A nanobody approaching this site on a DUF424 domain-containing protein, from unclassified Candidatus Micrarchaeota, faces a mixed chemical problem. Greasy and aromatic side chains lie among polar and charged ones, so it must cover the first kind without leaving the second short of hydrogen-bond partners. Every structure and every effect on binding described here comes from prediction, not from laboratory testing.

The target sequence is: MKTTSARSDDMYLKLHEQGKDRVIALCDRELLGGIFKQGQLCLDLKKHRSFYEGELCTEEEAMPKLEGFASINAVGKKSISFLKKAGLLKGLGILIQGVPHAQVYRVKI

The starting nanobody is: QVQLVESGGGLVQPGRSLRLSCAASGYSVFAYENAWYRQAPGKQRELVASILPAGITIYADSVKGRFTISRDNGKNTVYLQMNSLKPEDTAVYYCNVGGGDYWGQGTQVTVSS

In silico complex, binder last:
Amino acid sequence: MKTTSARSDDMYLKLHEQGKDRVIALCDRELLGGIFKQGQLCLDLKKHRSFYEGELCTEEEAMPKLEGFASINAVGKKSISFLKKAGLLKGLGILIQGVPHAQVYRVKI
Amino acid sequence: QVQLVESGGGLVQPGRSLRLSCAASGYSVFAYENAWYRQAPGKQRELVASILPAGITIYADSVKGRFTISRDNGKNTVYLQMNSLKPEDTAVYYCNVGGGDYWGQGTQVTVSS
């Protein structure tokens, strides 16, 4: 019997590299393609699909892929929770129509 | 060492355009949020526009539709294209990297008849 928690908890993970810099995009599976607006903020995961739509990963699969990141952009409660468990994020970032969004930097400038 | 050097400011008439540049060194503009702020005399510094690593942009309501933030990752430079300038846009404009407390020295933009 398939449990919904195993697959519903998956995240999209996409690695973007330029030179030495690794920028990682994380997005809860169910949020891709959504558009979320609040005030002057717009989180348009339809327009920015190419930034977020990478491989589907469990937390276990994603953890080693974070090594060496310069920054992580994360969208959704599952992605944010994962980063908090990994010790990379405190709090929830910014809520946009109830969807958390955060930028995490390995080195704070 | 992180350094941000703004350029492109000046005195222009209302309705004209200016393009500001922020030459960044010591970090990659690709990997960090970059922003433009402005400060008019007697006012608090306010966000004008920012661009995230994702390419997502954020604008203050007062400039939306007139200003465009962009970046050239190869030149490690951030731009602010300012169209249809108004006297209310008169301010010192500052480049900022949002992951840190680094600012340029600013460039003056004056919009006057």
């Amino acid at each position: 019997m398939k449990t919904t928690s195993a697959r519903s908890d998956d995240m999209y993970l996409k690695l973007h590299e330029q030179g030495k810099d690794r920028v990682i995009a994380l997005c809860d599976r169910e949020l891709l393609g959504g558009i979320f607006k609040q005030g002057q903020l717009c989180l348009d995961l339809k327009k920015h699909r190419s930034f977020y739509e990478g491989e589907l990963c469990t937390e276990e699969e994603a953890m080693p892929k974070l090594e060496g990141f310069a920054s992580i952009n994360a969208v959704g409660k599952k992605s944010i929770s994962f980063l908090k468990k990994a010790g990379l994020l405190k709090g929830l970032g910014i809520l946009i129509q109830g969807v958390p969004h955060a930028q995490v930097y390995r080195v704070k400038i | 060492q992180v350094q941000l050097v703004e350029s492109g400011g000046g005195l222009v008439q209302p309705g004209r355009s200016l393009r500001l540049s922020c030459a960044a060194s010591g970090y990659s503009v690709f990997a960090y949020e970059n922003a433009w702020y402005r400060q008019a005399p007697g006012k608090q510094r306010e966000l004008v526009a920012s661009i995230l690593p994702a390419g997502i942009t954020i604008y203050a309501d007062s400039v939306k539709g007139r200003f465009t933030i962009s970046r050239d990752n190869g030149k490690n430079t951030v731009y602010l294209q300012m169209n249809s300038l108004k006297p209310e846009d008169t301010a010192v404009y500052y480049c900022n990297v949002g992951g840190g407390d680094y600012w340029g020295q600013g460039t003056q933009v004056t919009v006057s008849s």

Residues are numbered sequentially along each chain, not by an antibody scheme. All mutations are in the nanobody, and each design is made from and compared with the incumbent, the best design so far.

Q: Tyr32 in CDR1 rests against target Tyr105 and Ile109 and hydrogen-bonds to the backbone of Val107, while Gly99 in CDR3 has no steady contact. What follows from mutating tyrosine 32 to histidine and glycine 99 to arginine?

A: The pair is predicted to be damaging and is dropped. His32 keeps both packing partners but lacks the hydrogen bond, and Arg99 only grazes target Ile94. The shorter histidine may not reach the backbone, though this design cannot separate the two mutations.

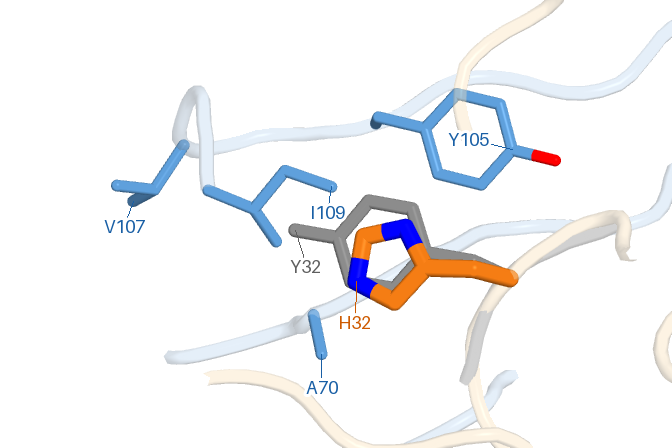
Tyrosine 32 to histidine near target Tyr105, Val107 and Ile109, with the old side chain gray, the new one orange and target residues blue. Throughout, dashed lines are the polar contacts of just the one model drawn; the discussion ignores those that don't recur across predictions.

Q: Phe30 in CDR1 lies against target His16, Gln18 and Val23. How does phenylalanine 30 to leucine fare?

A: It is inferior by the score, and the model cannot place the nanobody with confidence. Leucine remains hydrophobic, but probably cannot cover this patch as a broad, flat ring does.

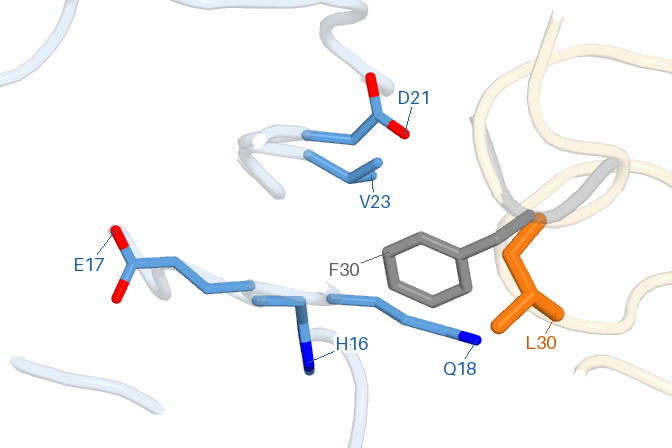
Phenylalanine 30 to leucine, laid onto the earlier pose beside target His16, Gln18 and Val23.

Q: Ala31 in CDR1 touches target Asp21, and its backbone hydrogen-bonds to Ser71. What does alanine 31 to glycine do?

A: The design is predicted to bind more weakly. Gly31 bonds through its backbone to target Ser71 and Gln103, but leaves Asp21. Among other changes, Tyr32 loses its bond to target Val107 and Ile56 leaves target His48. Glycine's flexibility may unsettle the loop.

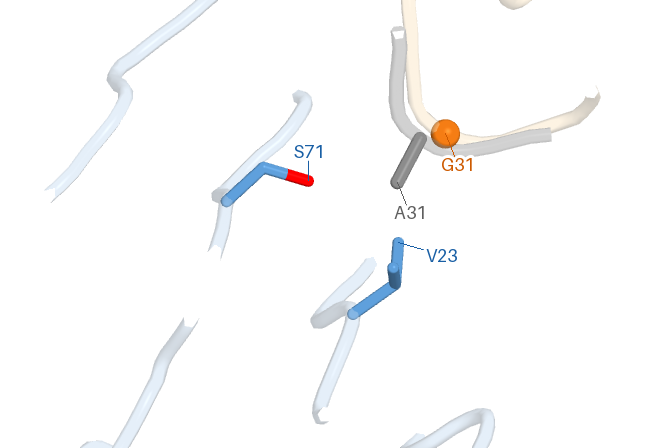
Alanine 31 to glycine near target Val23 and Ser71, with the old binder laid onto the new pose.

Q: Gly99 has no regular partner on the target. What comes of glycine 99 to glutamine alone?

A: It is predicted to be tolerated, with no clear gain, so the incumbent stays. Gln99 merely brushes target Tyr105 and Lys108. This tolerance hints that His32 was the trouble in the first design, although arginine and glutamine need not behave alike.

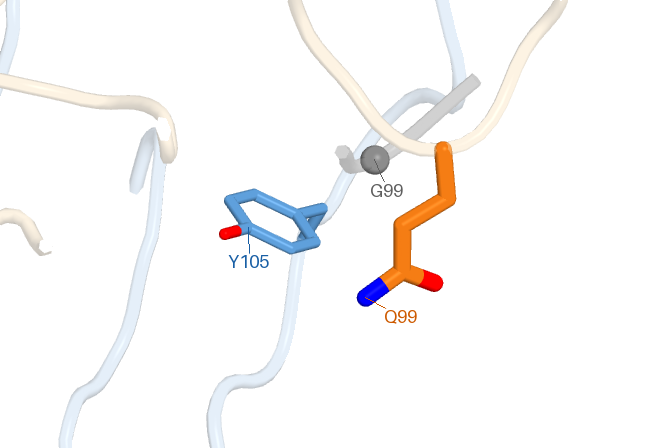
Glycine 99 to glutamine beside target Tyr105.

Q: Tyr102 in CDR3 leans on target Ile109. What is the effect of tyrosine 102 to valine?

A: The mutation is predicted to be advantageous, and Val102 is carried forward. It still touches target Ile109, while the nanobody's framework Asn73 loses contact with target Gln18. A compact aliphatic group may suit this spot, but the contacts do not explain the gain.

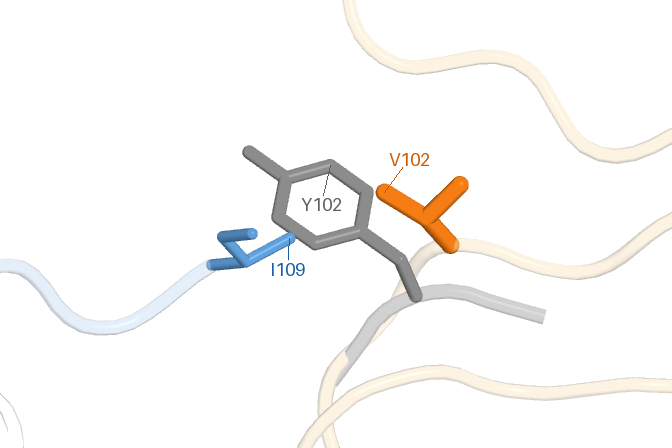
Tyrosine 102 to valine beside target Ile109.

Q: Leu52 in CDR2 only skims target His101 and Gln103. How does leucine 52 to methionine compare?

A: The two are about level by the score, and leucine stays. The longer, more flexible methionine settles against target His101, but that contact apparently adds little by itself.

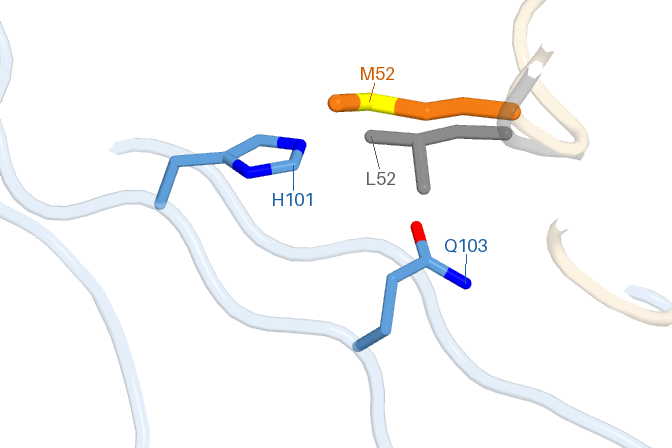
Leucine 52 to methionine near target His101 and Gln103.

Q: Phe30 covers target His16, Gln18 and Val23. What happens with phenylalanine 30 to glutamine?

A: Binding is predicted to be much weaker, and no reliable pose emerges. An amide could pair with the polar neighbors, but it presumably cannot replace the ring's nonpolar face.

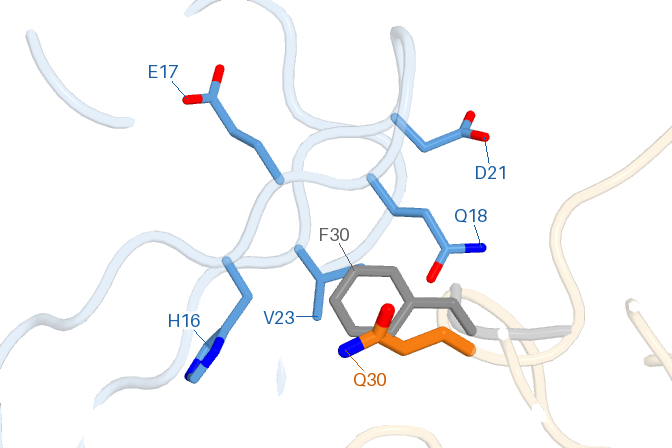
Phenylalanine 30 to glutamine, laid onto the earlier pose beside target His16, Gln18 and Val23.

Q: Against those same target residues, what about phenylalanine 30 to valine?

A: This design is far inferior by the score, again with an uncertain pose. Valine is nonpolar but short, so hydrophobicity without reach seems insufficient here.

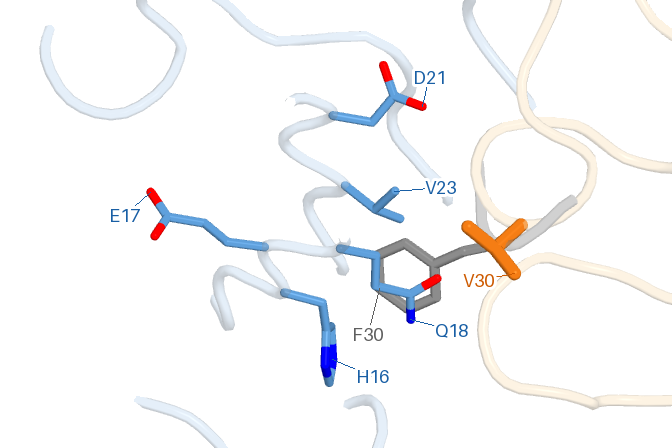
Phenylalanine 30 to valine near target His16, Gln18 and Val23.

Q: Leu52 skims target His101 and Gln103, and Gly98 in CDR3 makes no lasting contact. What results from leucine 52 to methionine together with glycine 98 to alanine?

A: The design is predicted to bind more tightly and becomes the incumbent, with both mutations kept. Met52 meets target His101 and the new methyl of Ala98 meets target Tyr105, while Val102 leaves target Ile109. Since Met52 alone made little difference, the gain probably comes from Ala98, alone or in concert with it.

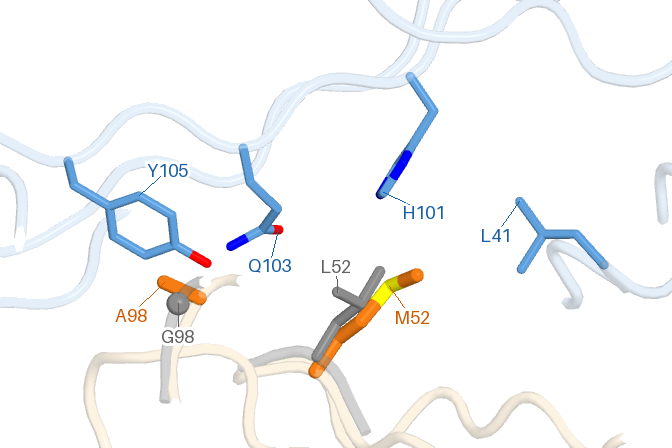
Leucine 52 to methionine and glycine 98 to alanine, with target Leu41, His101, Gln103 and Tyr105.

Q: Ser28 in CDR1, initially hydrogen-bonded to target Asp21, now sits lightly against Asp21 and Gln18. How does serine 28 to leucine fare?

A: It is predicted to be severely damaging, and the model finds no trustworthy placement. A bulky hydrocarbon probably crowds this polar spot, and it has no hydroxyl to offer the carboxylate.

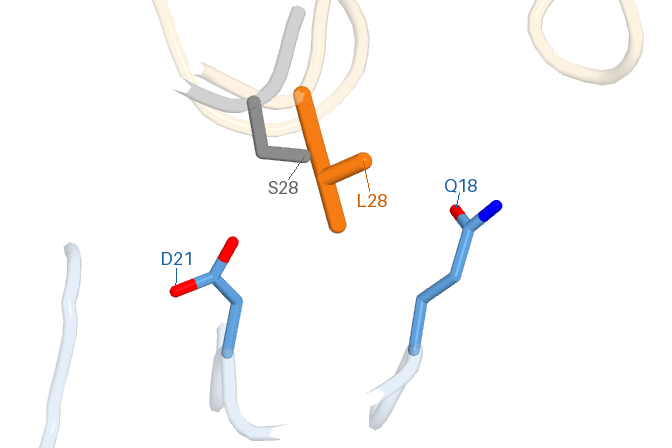
Serine 28 to leucine near target Gln18 and Asp21.

Q: Ile56 in CDR2 rests on target His48. What does isoleucine 56 to phenylalanine do?

A: By the score, the design is far inferior. Yet Phe56 reaches target Leu43, Asp44, His48 and Tyr52, and the nanobody's Asp61 gains a hydrogen bond to target Gln40. Met52 trades target His101 for Gln103, and Phe30 trades target Glu17 for Phe51. The ring may push the nanobody out of its preferred seat, so more contacts need not mean a better fit.

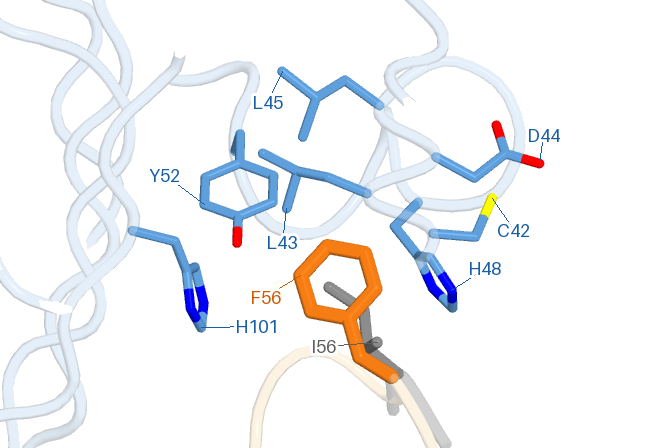
Isoleucine 56 to phenylalanine among target Leu43, Asp44, His48 and Tyr52.

Q: Glu33 in CDR1 hydrogen-bonds to target Tyr105 through its own backbone. What follows from glutamate 33 to glycine?

A: Much weaker binding is predicted. Gly33 scarcely meets target Tyr105, and the bond disappears. Despite some new packing elsewhere, backbone bonds from Ala54 to target His48 and from the nanobody's Asn73 to target Gln18 also go. A side chain here may help hold the main chain in its bonding shape.

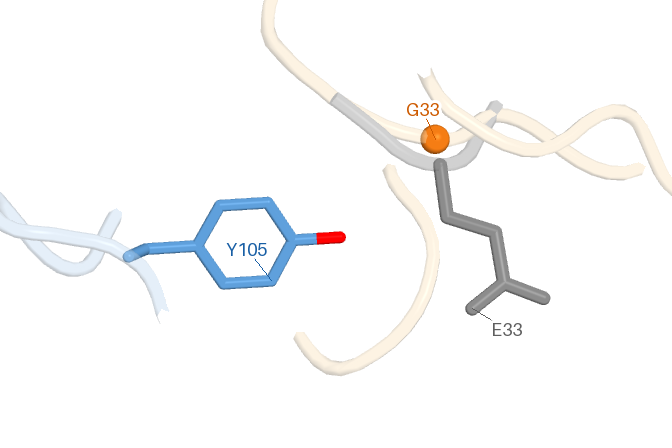
Glutamate 33 to glycine beside target Tyr105.

Q: Val97 in CDR3 sits against target Ile109. What is the result of valine 97 to glutamate?

A: The mutation is predicted to be highly damaging. Glu97 forms a salt bridge with target Lys108, but it, Val2 and Tyr27 no longer pack against target Ile109, and Tyr32 loses its bond to target Val107. The charge seems to break up a hydrophobic cluster worth more than the ion pair.

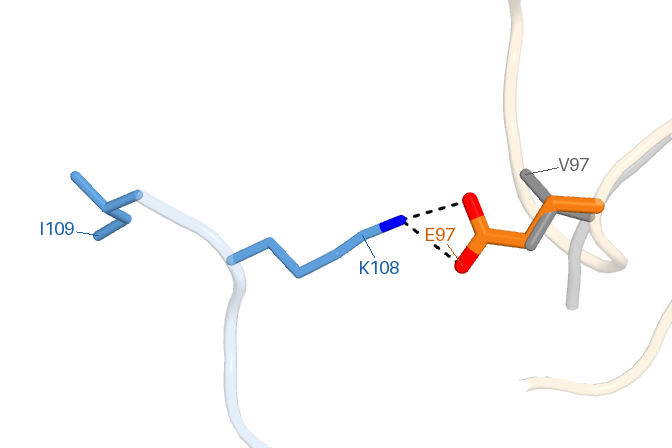
Valine 97 to glutamate near target Lys108 and Ile109.

Q: In the incumbent, Phe30 spans target His16, Glu17, Gln18, Asp21 and Val23. What comes of phenylalanine 30 to serine?

A: The design falls far below the incumbent by the score. Ser30 only grazes target Gln18, and the nanobody shifts, gaining contacts around CDR2 but losing others, including the bond from Ala31 to target Ser71. The ring appears to anchor the whole pose.

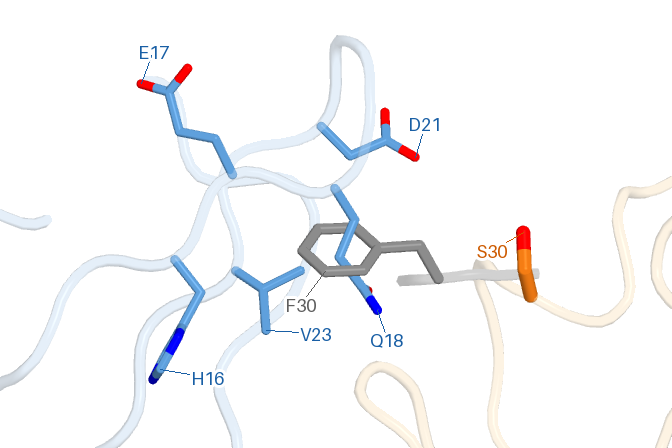
Phenylalanine 30 to serine near target His16, Glu17, Gln18, Asp21 and Val23.

Q: Tyr27 in CDR1 lies on target Ile109, and Gly55 in CDR2 just brushes target His48. How do tyrosine 27 to phenylalanine and glycine 55 to leucine fare together?

A: They are predicted to bind far more weakly as a pair. Both new residues keep the old contacts, which therefore offer no explanation. The CDR2 turn may need glycine's backbone freedom, or the tyrosine hydroxyl may matter, but neither mutation is tested alone.

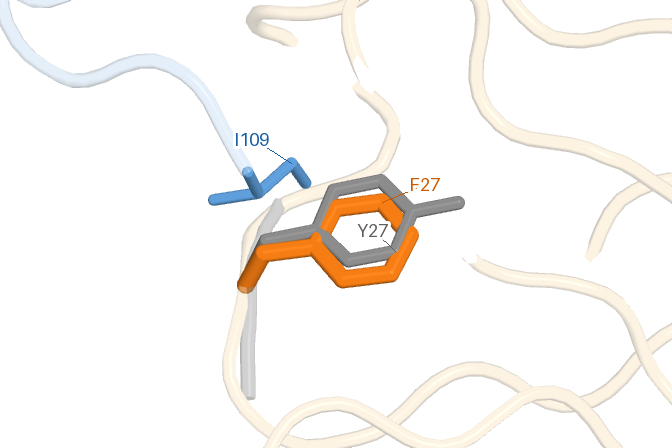
Tyrosine 27 to phenylalanine beside target Ile109.

Q: Tyr32 packs against target Tyr105 and Ile109 and bonds to the Val107 backbone. What does tyrosine 32 to tryptophan do?

A: Heavy damage is predicted. Trp32 retains the packing but not the hydrogen bond, just as His32 did. An aromatic ring alone seems insufficient, and tyrosine probably fits because it places a hydroxyl at the right distance.

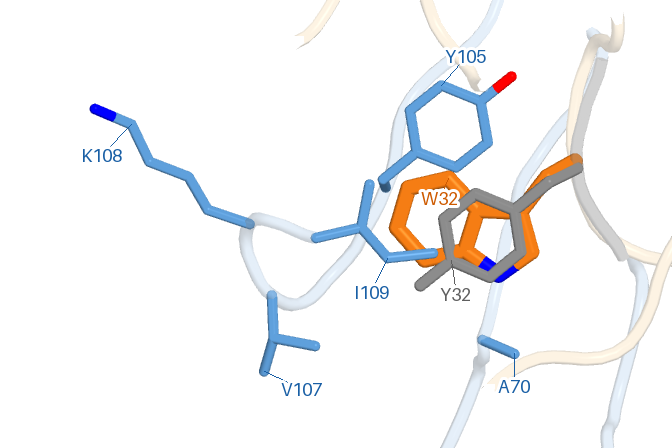
Tyrosine 32 to tryptophan near target Tyr105, Val107 and Ile109.

Q: Phe30 covers the patch around target His16 and Val23, and the Glu33 backbone bonds to target Tyr105. What happens with phenylalanine 30 to leucine plus glutamate 33 to tyrosine?

A: The combination is greatly inferior by the score and yields no dependable pose. Leu30 alone already had that effect on the pose in an earlier design, so little can be concluded about Tyr33.

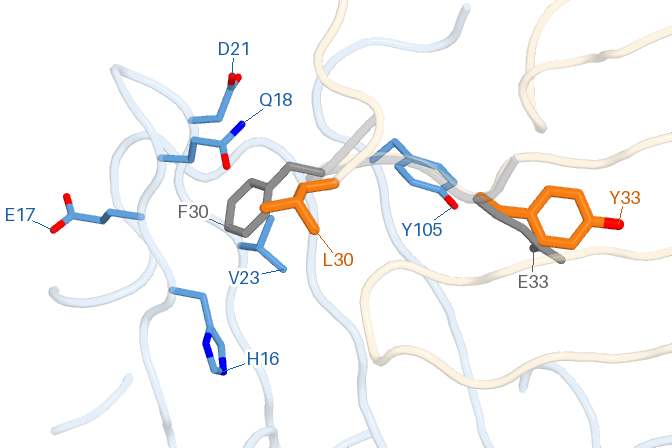
Phenylalanine 30 to leucine and glutamate 33 to tyrosine, laid onto the earlier pose near target His16, Val23 and Tyr105.

Q: Ile56 touches target His48, and Val97 touches target Ile109. What is the effect of isoleucine 56 to leucine with valine 97 to isoleucine?

A: The design is predicted to bind much more weakly. Leu56 adds target Leu43 and His101, and Ile97 stays on Ile109. However, Ala54 loses its hold on target His48 and Tyr52, and Ala98 leaves target Tyr105. Even modest changes of shape may displace neighbors, though either mutation could be responsible.

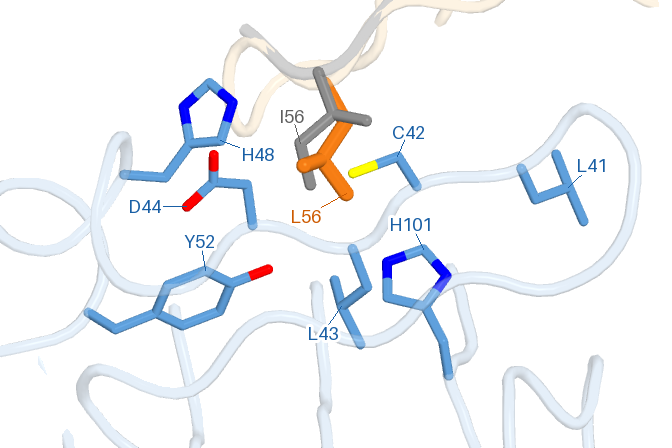
Isoleucine 56 to leucine near target Leu43, His48 and His101.

Q: Pro53 in CDR2 rests against target Gln103. How does proline 53 to asparagine fare?

A: It is superior by the score and is kept. Asn53 packs against target Val23 and Gln103, hydrogen-bonds to target Ser71 and Asn73, and bonds to Gln103 through its backbone. Glu33 also gains a bond to target Gln103, and Met52 reaches target Leu41 and Gln103, while Ala54 lets go of target His48 and Tyr52. Unlike proline, asparagine offers a side-chain amide and a backbone NH, which probably satisfy this polar patch.

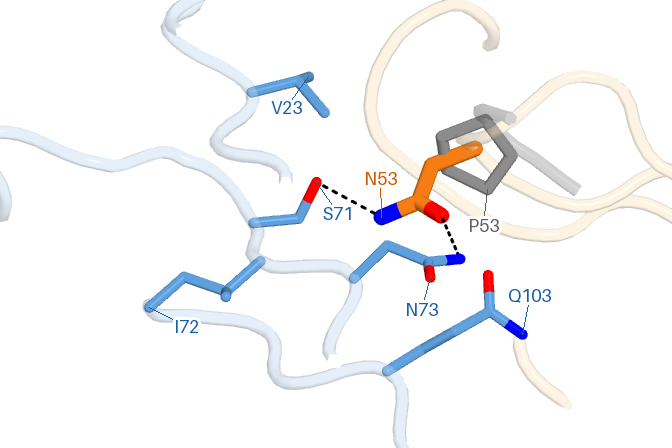
Proline 53 to asparagine among target Val23, Ser71, Asn73 and Gln103.

That design is the best overall, combining tyrosine 102 to valine, leucine 52 to methionine, glycine 98 to alanine and proline 53 to asparagine. It is far superior to the start by the score, and its interface is predicted with confidence.

Its sequence is: QVQLVESGGGLVQPGRSLRLSCAASGYSVFAYENAWYRQAPGKQRELVASIMNAGITIYADSVKGRFTISRDNGKNTVYLQMNSLKPEDTAVYYCNVAGGDVWGQGTQVTVSS

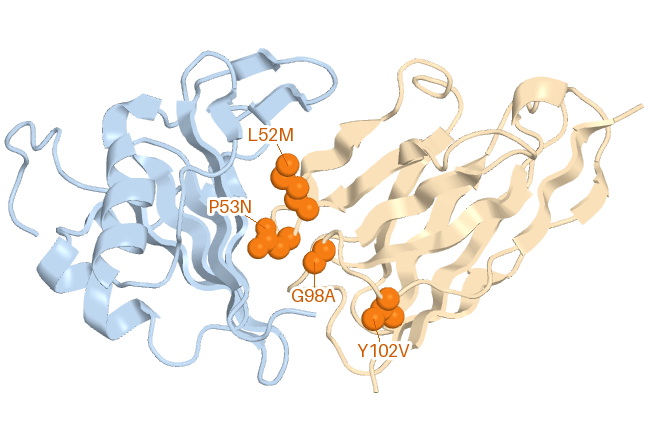
The final complex, with the target pale blue, the nanobody pale orange and side chains that differ from the start as orange spheres.

For this target, the predictions favor two aromatic anchors in CDR1: Phe30 across the target strand residues His16, Gln18 and Val23, and Tyr32 reaching the target's Val107 backbone. They favor a nonpolar cluster of Val2, Tyr27 and Val97 around target Ile109, with a small Ala98 against target Tyr105 and valine over tyrosine at 102. Polar patches are best met by modest polar groups, with Ser28 at target Asp21 and Asn53 among target Ser71, Asn73 and Gln103. Met52 is acceptable, and position 99 tolerates glutamine.

The predictions argue against smaller, nonaromatic residues at 30, tryptophan at 32, glycine at 31 or 33, greasy bulk at 28, a ring in place of Ile56 and a negative charge at 97. Extra contacts appear to help only when the existing packing and backbone hydrogen bonds largely survive.